# Side-chain edits in a minibinder against a fructose-family PTS IIB component

The target was the IIB component of a fructose-family phosphotransferase system (PTS) from the Terrabacteria group.

Target sequence: MKIVGVAACTSGIAHTYIAREKIVKAAQKLGYEIHMETQGTIGTEDELTATDIKEADFVLLAVDIKVNGKERFTGKKVVEVPTNTAIKAPTKLLKTIVEKLGLNGG

Starting minibinder, 66 residues: DEEEERRKRALIREFFSLAREVLRRYAGADESIVMSIIIQAALIEEGDLEESVLRSFVSYARRLLQ

Backbone model:
């Protein structure tokens, strides 16, 4: 199972990093490969590569604002949730996505 | 406790009311929005979400409808 994602909010860069950290730790605990980009007032960090996006089973947008470069995900399964979902229930979130998208074995 | 549970139930009712309209508007138009609403609904059905998460789901759905 390979996930790519974006964390983006205007509350401050610390909240963005917390959302990313929560998702990454939950994915690692579940045995999923993950690459997470952040977008914020300081710009884009850890920008996803085209290869990462191509190889991903789904895209997770943990965002409270509009995502820059969303066209990169054309043709991919994209799930968007508010950042607070990722912060408060990251493991439940990932398990639910995998189940509902039919990505068993992941 | 009892008051928090009442607030959560009200938020859940509001979410599903909004979600029905979002699905009606975006089905066949933007499948990522449809899937995002389905995931949020599934999380609610599993239970045990914090009130703040439920509020963020309601806010998300409202923004899609203006």
């Amino acid at each position: 199972m390979k996930i790519v994602g974006v964390a983006a909010c205007t509350s401050g860069i610390a909240h963005t990093y917390i959302a990313r950290e929560k998702i990454v730790k939950a994915a690692q605990k579940l045995g999923y490969e993950i690459h997470m980009e952040t977008q914020g007032t300081i710009g884009t960090e850890d920008e996803l590569t085209a290869t990462d996006i191509k190889e991903a089973d789904f895209v997770l947008l943990a965002v409270d604002i509009k995502v820059n470069g969303k066209e990169r995900f054309t043709g991919k399964k994209v799930v968007e949730v508010p950042t607070n979902t990722a912060i408060k229930a990251p493991t439940k979130l990932l398990k639910t996505i995998v189940e509902k998208l039919g990505l068993n074995g992941g | 406790d009892e008051e928090e549970e009442r607030r959560k139930r009200a938020l859940i009712r509001e979410f599903f009311s909004l979600a029905r309209e979002v699905l009606r508007r975006y089905a066949g138009a933007d499948e990522s929005i449809v899937m995002s609403i389905i995931i949020q609904a599934a999380l609610i059905e599993e239970g045990d979400l914090e009130e703040s998460v439920l509020r963020s789901f309601v806010s998300y759905a409202r923004r899609l409808l203006q």

The site combined a target strand (Val78 to Val81), the adjoining Pro82, and a largely helical stretch from Asn84 to Leu101 that mixed nonpolar side chains with threonines and lysines. The binder's second helix lay across both the strand and the helical surface. The following loop reached target Lys88 and Lys92, and the third helix met the region from Glu80 to Lys88.

All structures and binding outcomes described here were predicted by computer, not measured. Each variant was made from, and compared with, the best design so far, called the reference.

## 1. Asp48→Trp

Replacing Asp48 in the binder's loop with tryptophan lowered computed binding, and the starting design remained the reference. The aspartate had only grazed target Lys92, whereas the indole lay against Ala89 and Lys92. However, binder Gly47 lost its backbone hydrogen bond to Lys92, suggesting that the ring disturbed the loop at a cost its new contacts did not repay.

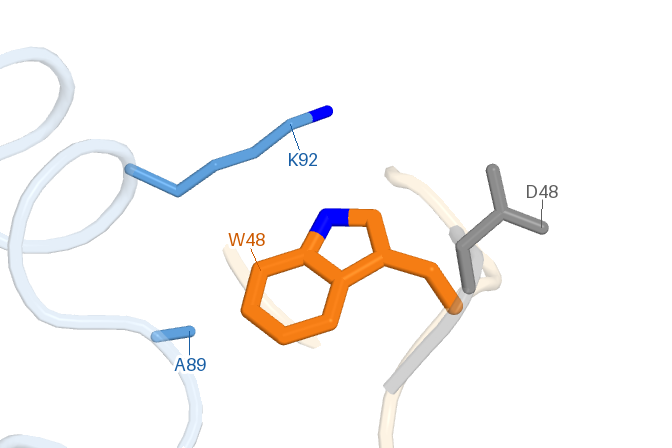
Asp48→Trp beside target Ala89 and Lys92, with the old side chain in gray, the new one in orange and target residues in blue. Dashes in these pictures mark polar contacts in a single prediction; a bond that most other predictions lack is treated as absent in the text.

## 2. Leu43→Met

Computed binding went up with Leu43→Met in the second helix, and this variant became the reference. Methionine kept the leucine's contacts with target Lys92, Leu93 and Thr96 and also reached Thr85, although binder Val53 lost touch with target Asn84. The longer, unbranched side chain probably fitted this patch more fully while remaining nonpolar.

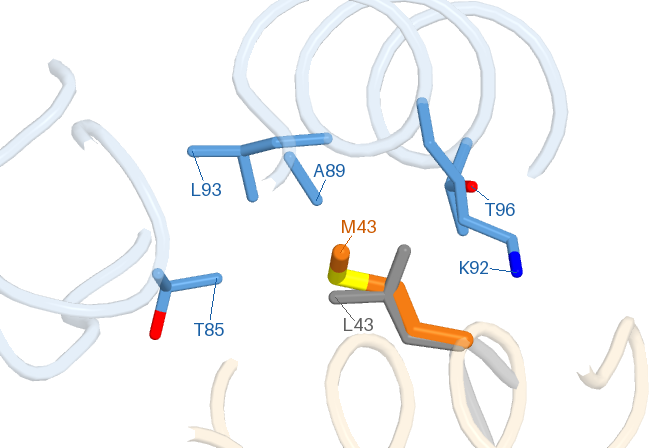
Leu43→Met among target Thr85, Ala89, Lys92, Leu93 and Thr96.

## 3. Ser52→Asp

Ser52→Asp, in the third helix, left computed binding about level and was not kept. Serine had hydrogen-bonded to target Asn84 through both backbone and side chain. Aspartate retained the side-chain bond and formed a salt bridge with target Lys88, but the backbone bond disappeared, as did the packing of binder Glu50 against that lysine. Gains and losses may have cancelled.

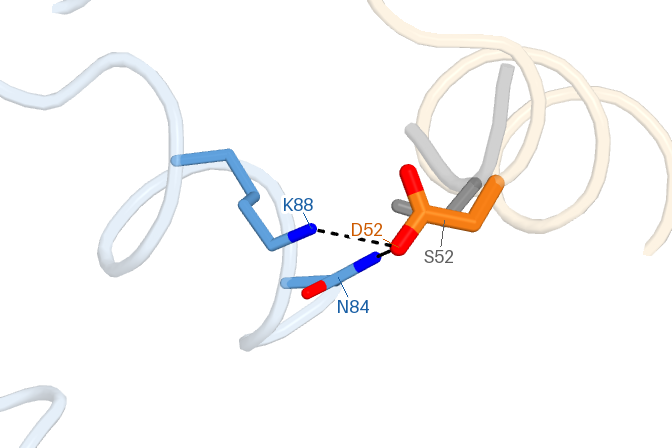
Ser52→Asp with target Asn84 and Lys88.

## 4. Ile38→Glu

The second-helix edit Ile38→Glu raised computed binding and was carried forward. Neither residue touched the target consistently, so direct contacts did not explain the gain. Nearby, binder Ser32 exchanged packing against target Val78 for a hydrogen bond to its backbone, and binder Met35 gained contact with target Lys77 and Val79. The helix may have settled differently against the strand.

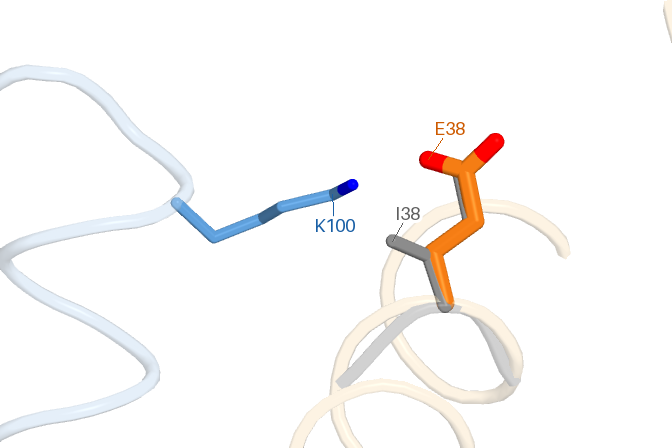
Ile38→Glu shown with target Lys100.

## 5. Ser36→Ala

With Ser36→Ala in the second helix, computed binding fell sharply, and the edit was discarded. Alanine still touched target Glu80 but lacked the hydroxyl that had hydrogen-bonded to its backbone. The contacts just gained by binder Ser32 and Met35 also vanished, suggesting that the serine anchored this part of the helix to the strand.

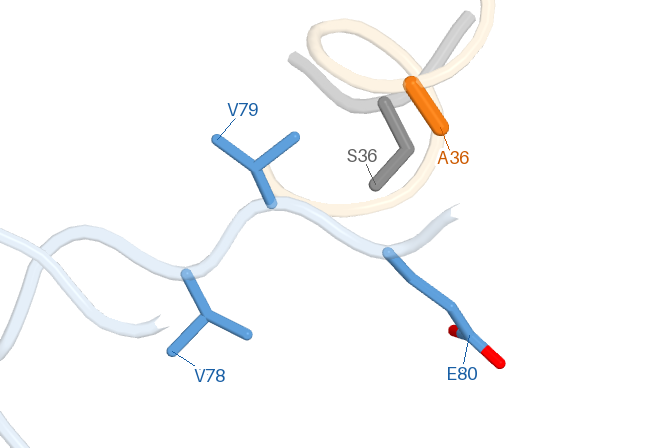
Ser36→Ala beside target Val78, Val79 and Glu80.

## 6. Met35→Leu

Changing Met35 to leucine in the second helix increased computed binding and gave a new reference. Leucine stayed against target Val79 and Leu101 but no longer reached Lys77. Binder Glu38 now rested against target Lys100 and formed a salt bridge with it. The gain could have reflected a compact, less flexible side chain on the nonpolar patch, the new charge pair, or both.

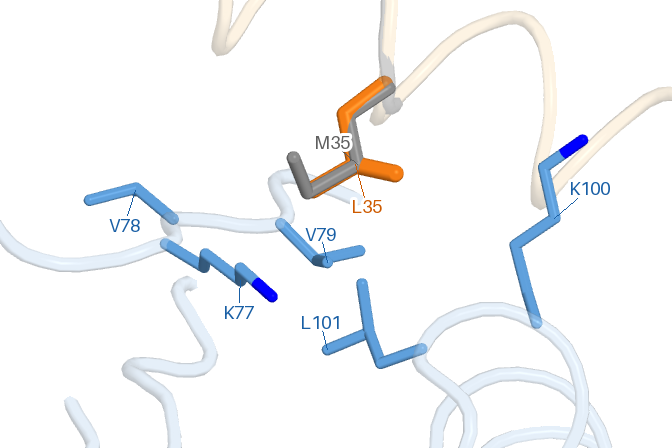
Met35→Leu with target Lys77, Val78, Val79, Lys100 and Leu101.

## 7. Ser52→Asp

Repeated on the updated reference, Ser52→Asp again made little difference to computed binding and was set aside. This time aspartate preserved the serine's backbone and side-chain hydrogen bonds to target Asn84 while adding the salt bridge to Lys88. Binder Glu50 again lost its packing against Lys88, so the acids may have been competing for a lysine that was already engaged.

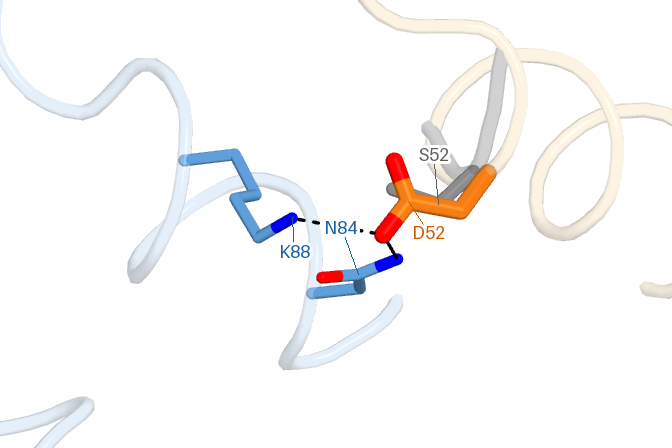
Ser52→Asp next to target Asn84 and Lys88.

## 8. Gly47→Ile

Computed binding went down when Gly47 in the loop became isoleucine, so glycine stayed. Its backbone hydrogen bond to target Lys92 gave way to side-chain contact, and binder Leu49 lost touch with the same lysine. A new salt bridge from binder Glu46 to Lys92 and renewed contact between binder Val53 and target Asn84 apparently did not compensate. A β-branched residue may have restricted the shape of the loop.

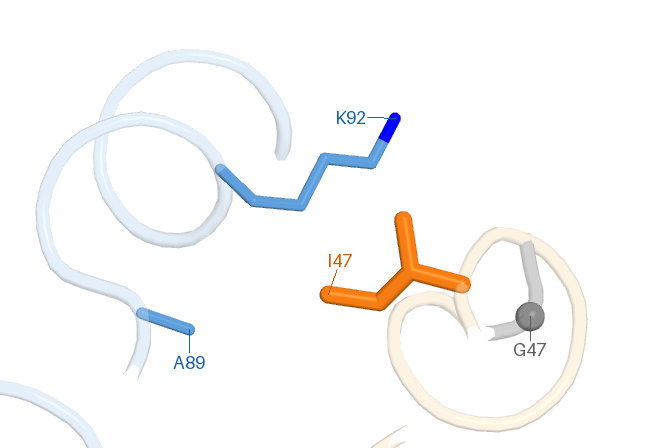
Gly47→Ile near target Ala89 and Lys92.

## 9. Tyr60→Glu

Tyr60→Glu, in the third helix, caused a large drop in computed binding and was rejected. The aromatic ring had rested on target Glu80 and Pro82. Glutamate gave up that packing and placed a negative charge near Glu80, while binder Gln40 lost its hydrogen bond to the Glu80 backbone. Repulsion and lost contact probably both contributed.

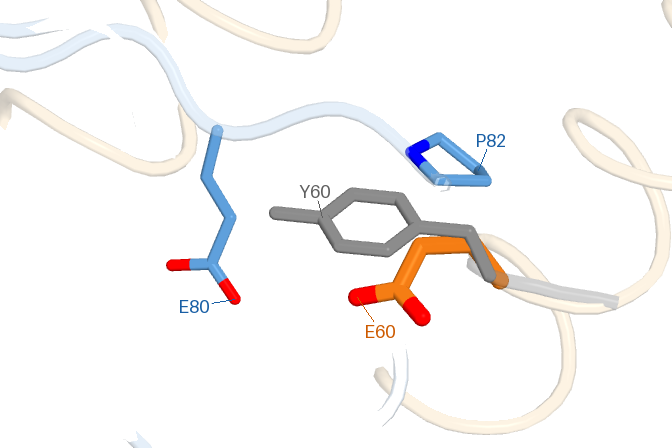
Tyr60→Glu with target Glu80 and Pro82.

## 10. Glu46→Gln

Computed binding held roughly steady after Glu46→Gln at the end of the second helix, and the reference stood. Glutamate had been close to the similarly charged target Glu99. Glutamine removed that pairing, touched target Lys92 and hydrogen-bonded to Thr96. These changes looked favorable, and the contacts did not explain why no gain followed.

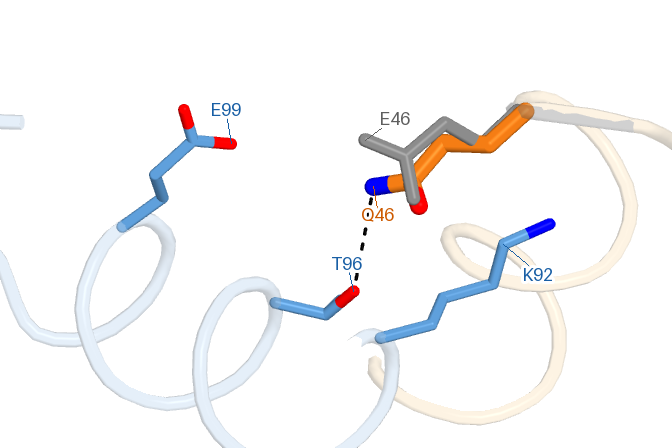
Glu46→Gln among target Lys92, Thr96 and Glu99.

## 11. Ser17→Arg

Ser17→Arg, in the first helix, had no appreciable effect on computed binding and was not retained. Neither side chain made lasting contact with the target, so the added length and charge presumably lay too far from the interface to matter.

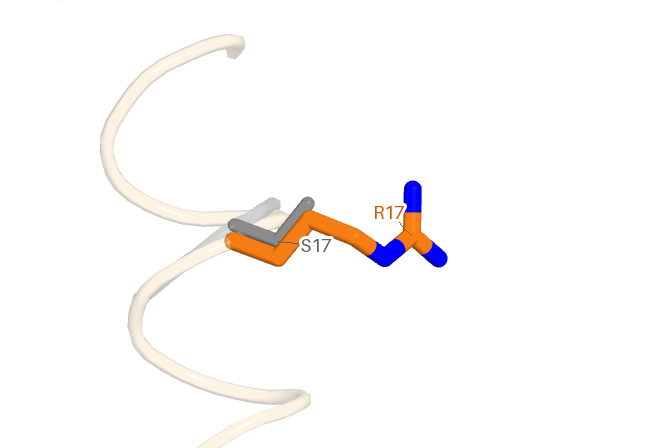
Ser17→Arg, with no target residue near enough to be drawn.

## 12. Ser36→Tyr

Tyrosine in place of binder Ser36 sent computed binding far down, and serine was kept. The variant could not be placed reliably on the target, so its contacts were unknown. A large ring probably could not fit where serine had bonded to the backbone of target Glu80, and its hydroxyl would lie too far out to substitute.

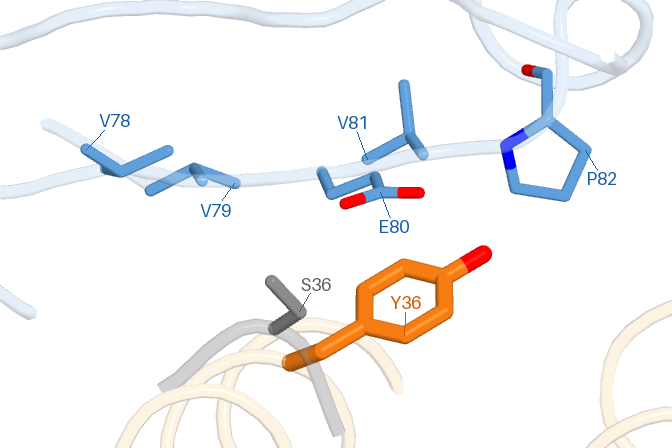
Ser36→Tyr alongside target Val78 through Pro82.

## 13. Leu35→Tyr

Computed binding dropped steeply with Leu35→Tyr, leaving the reference unchanged. Tyrosine touched target Lys77 and Leu101 but lost Val79, and binder Glu38 lost both its packing and its salt bridge with target Lys100. Compared with leucine or methionine, the rigid, polar-tipped ring seemed poorly suited to the patch formed by Val79 and Leu101.

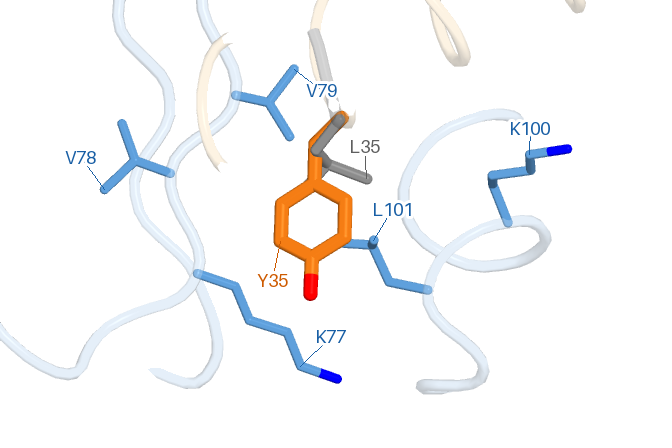
Leu35→Tyr with target Lys77, Val78, Val79, Lys100 and Leu101.

## 14. Gly47→Trp

The loop edit Gly47→Trp left computed binding essentially where it was and was not adopted. Tryptophan lay against target Lys92 and Lys95 and hydrogen-bonded to Thr96. It gave up the glycine's backbone bond to Lys92, along with the packing of binder Leu49 and Glu50 against target Lys92 and Lys88, respectively, and the salt bridge from binder Glu38 to target Lys100. Unlike isoleucine, it may have made enough new contact to offset the disturbance.

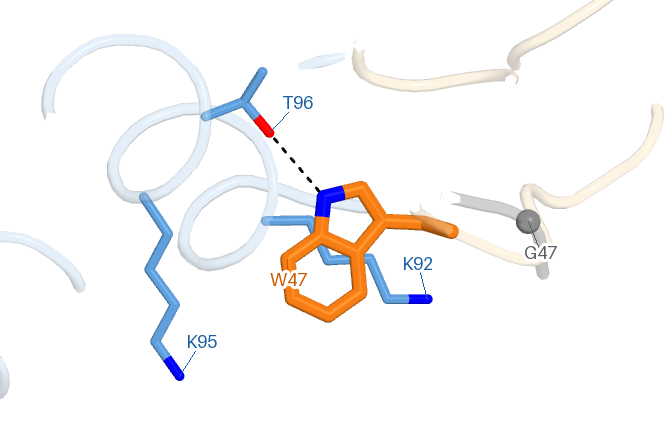
Gly47→Trp beside target Lys92, Lys95 and Thr96.

## 15. Ser36→Arg

A steep fall in computed binding followed Ser36→Arg, and the edit was dropped. No dependable arrangement of the complex emerged. Although arginine could in principle pair with target Glu80, the results with alanine, tyrosine and arginine together suggested that this position needed a small hydrogen-bonding group close to the target backbone.

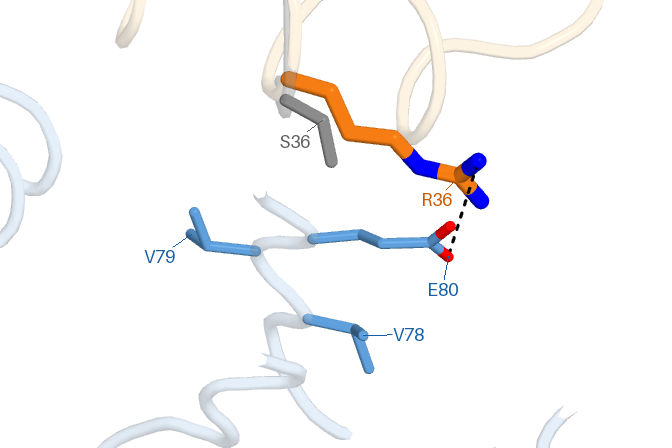
Ser36→Arg next to target Val78, Val79 and Glu80.

## 16. Asp48→Glu

Computed binding barely moved with Asp48→Glu in the loop, so aspartate remained. Either acid only brushed target Lys92, and binder Glu46 gained a hydrogen bond to target Thr96 without evident benefit. Unlike tryptophan at this position, glutamate spared the backbone bond of binder Gly47, which may explain why it was tolerated.

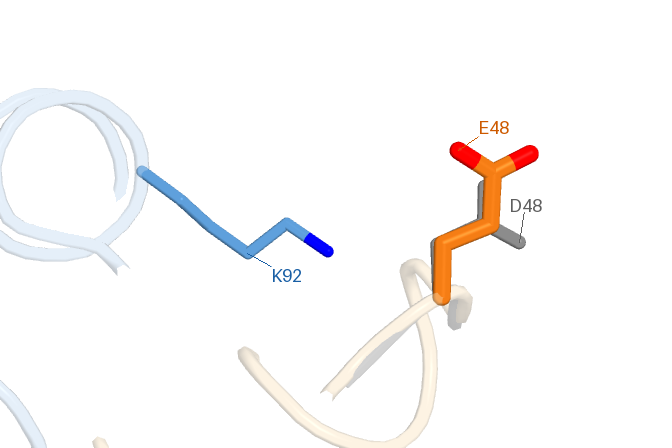
Asp48→Glu near target Lys92.

## 17. Met43→Gln

Met43→Gln greatly reduced computed binding, and methionine was retained. It had contacted target Thr85, Lys92, Leu93 and Thr96, whereas the glutamine variant's position on the target was too uncertain to interpret. Since glutamine is similar in size and leucine had also been accommodated, the likely cause was a polar amide on a patch that preferred nonpolar contact.

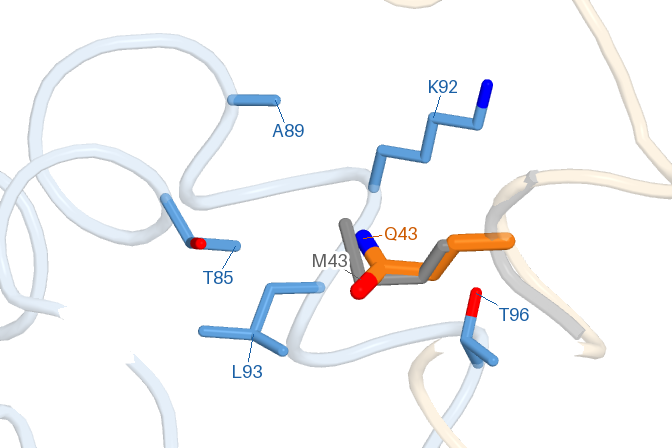
Met43→Gln among target Thr85, Ala89, Lys92, Leu93 and Thr96.

## The final design and the target's preferences

The best design carried Leu43→Met, Ile38→Glu and Met35→Leu. Its computed binding was far above that of the start, and its interface was predicted with confidence.

Final sequence: DEEEERRKRALIREFFSLAREVLRRYAGADESIVLSIEIQAAMIEEGDLEESVLRSFVSYARRLLQ

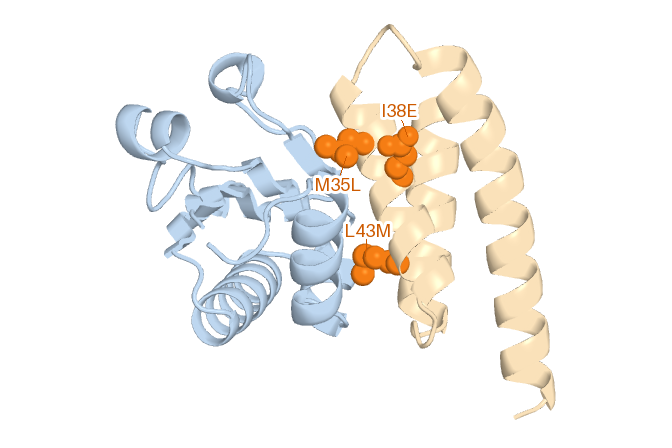
The final complex, with the target in pale blue, the binder in pale orange and side chains that differ from the start as orange spheres.

The predictions favored a second helix with nonpolar, nonaromatic side chains at positions 35 and 43: leucine against target Val79 and Leu101, and methionine reaching Thr85, Lys92, Leu93 and Thr96. They also favored the small Ser36, hydrogen-bonded to the backbone of target Glu80, and, in the third helix, Tyr60 over target Glu80 and Pro82. Glutamate was preferred to isoleucine at binder position 38, although its benefit appeared before its salt bridge to target Lys100 did. Binder Ile39, Gln40, Leu49, Glu50, Val53, Ser56 and Phe57 also lined the interface but were never varied.

The predictions argued against removing the hydroxyl or adding bulk at binder position 36, and against tyrosine at 35, a polar amide at 43 or an acid at 60. In the loop, they favored leaving the backbone bond from Gly47 to target Lys92 intact, since bulky edits that displaced it at best broke even. Extra polar contacts at positions 46 and 52 brought no predicted gain, so the models pointed toward well-fitted nonpolar packing and a preserved hydrogen bond to the target strand as the first things to secure.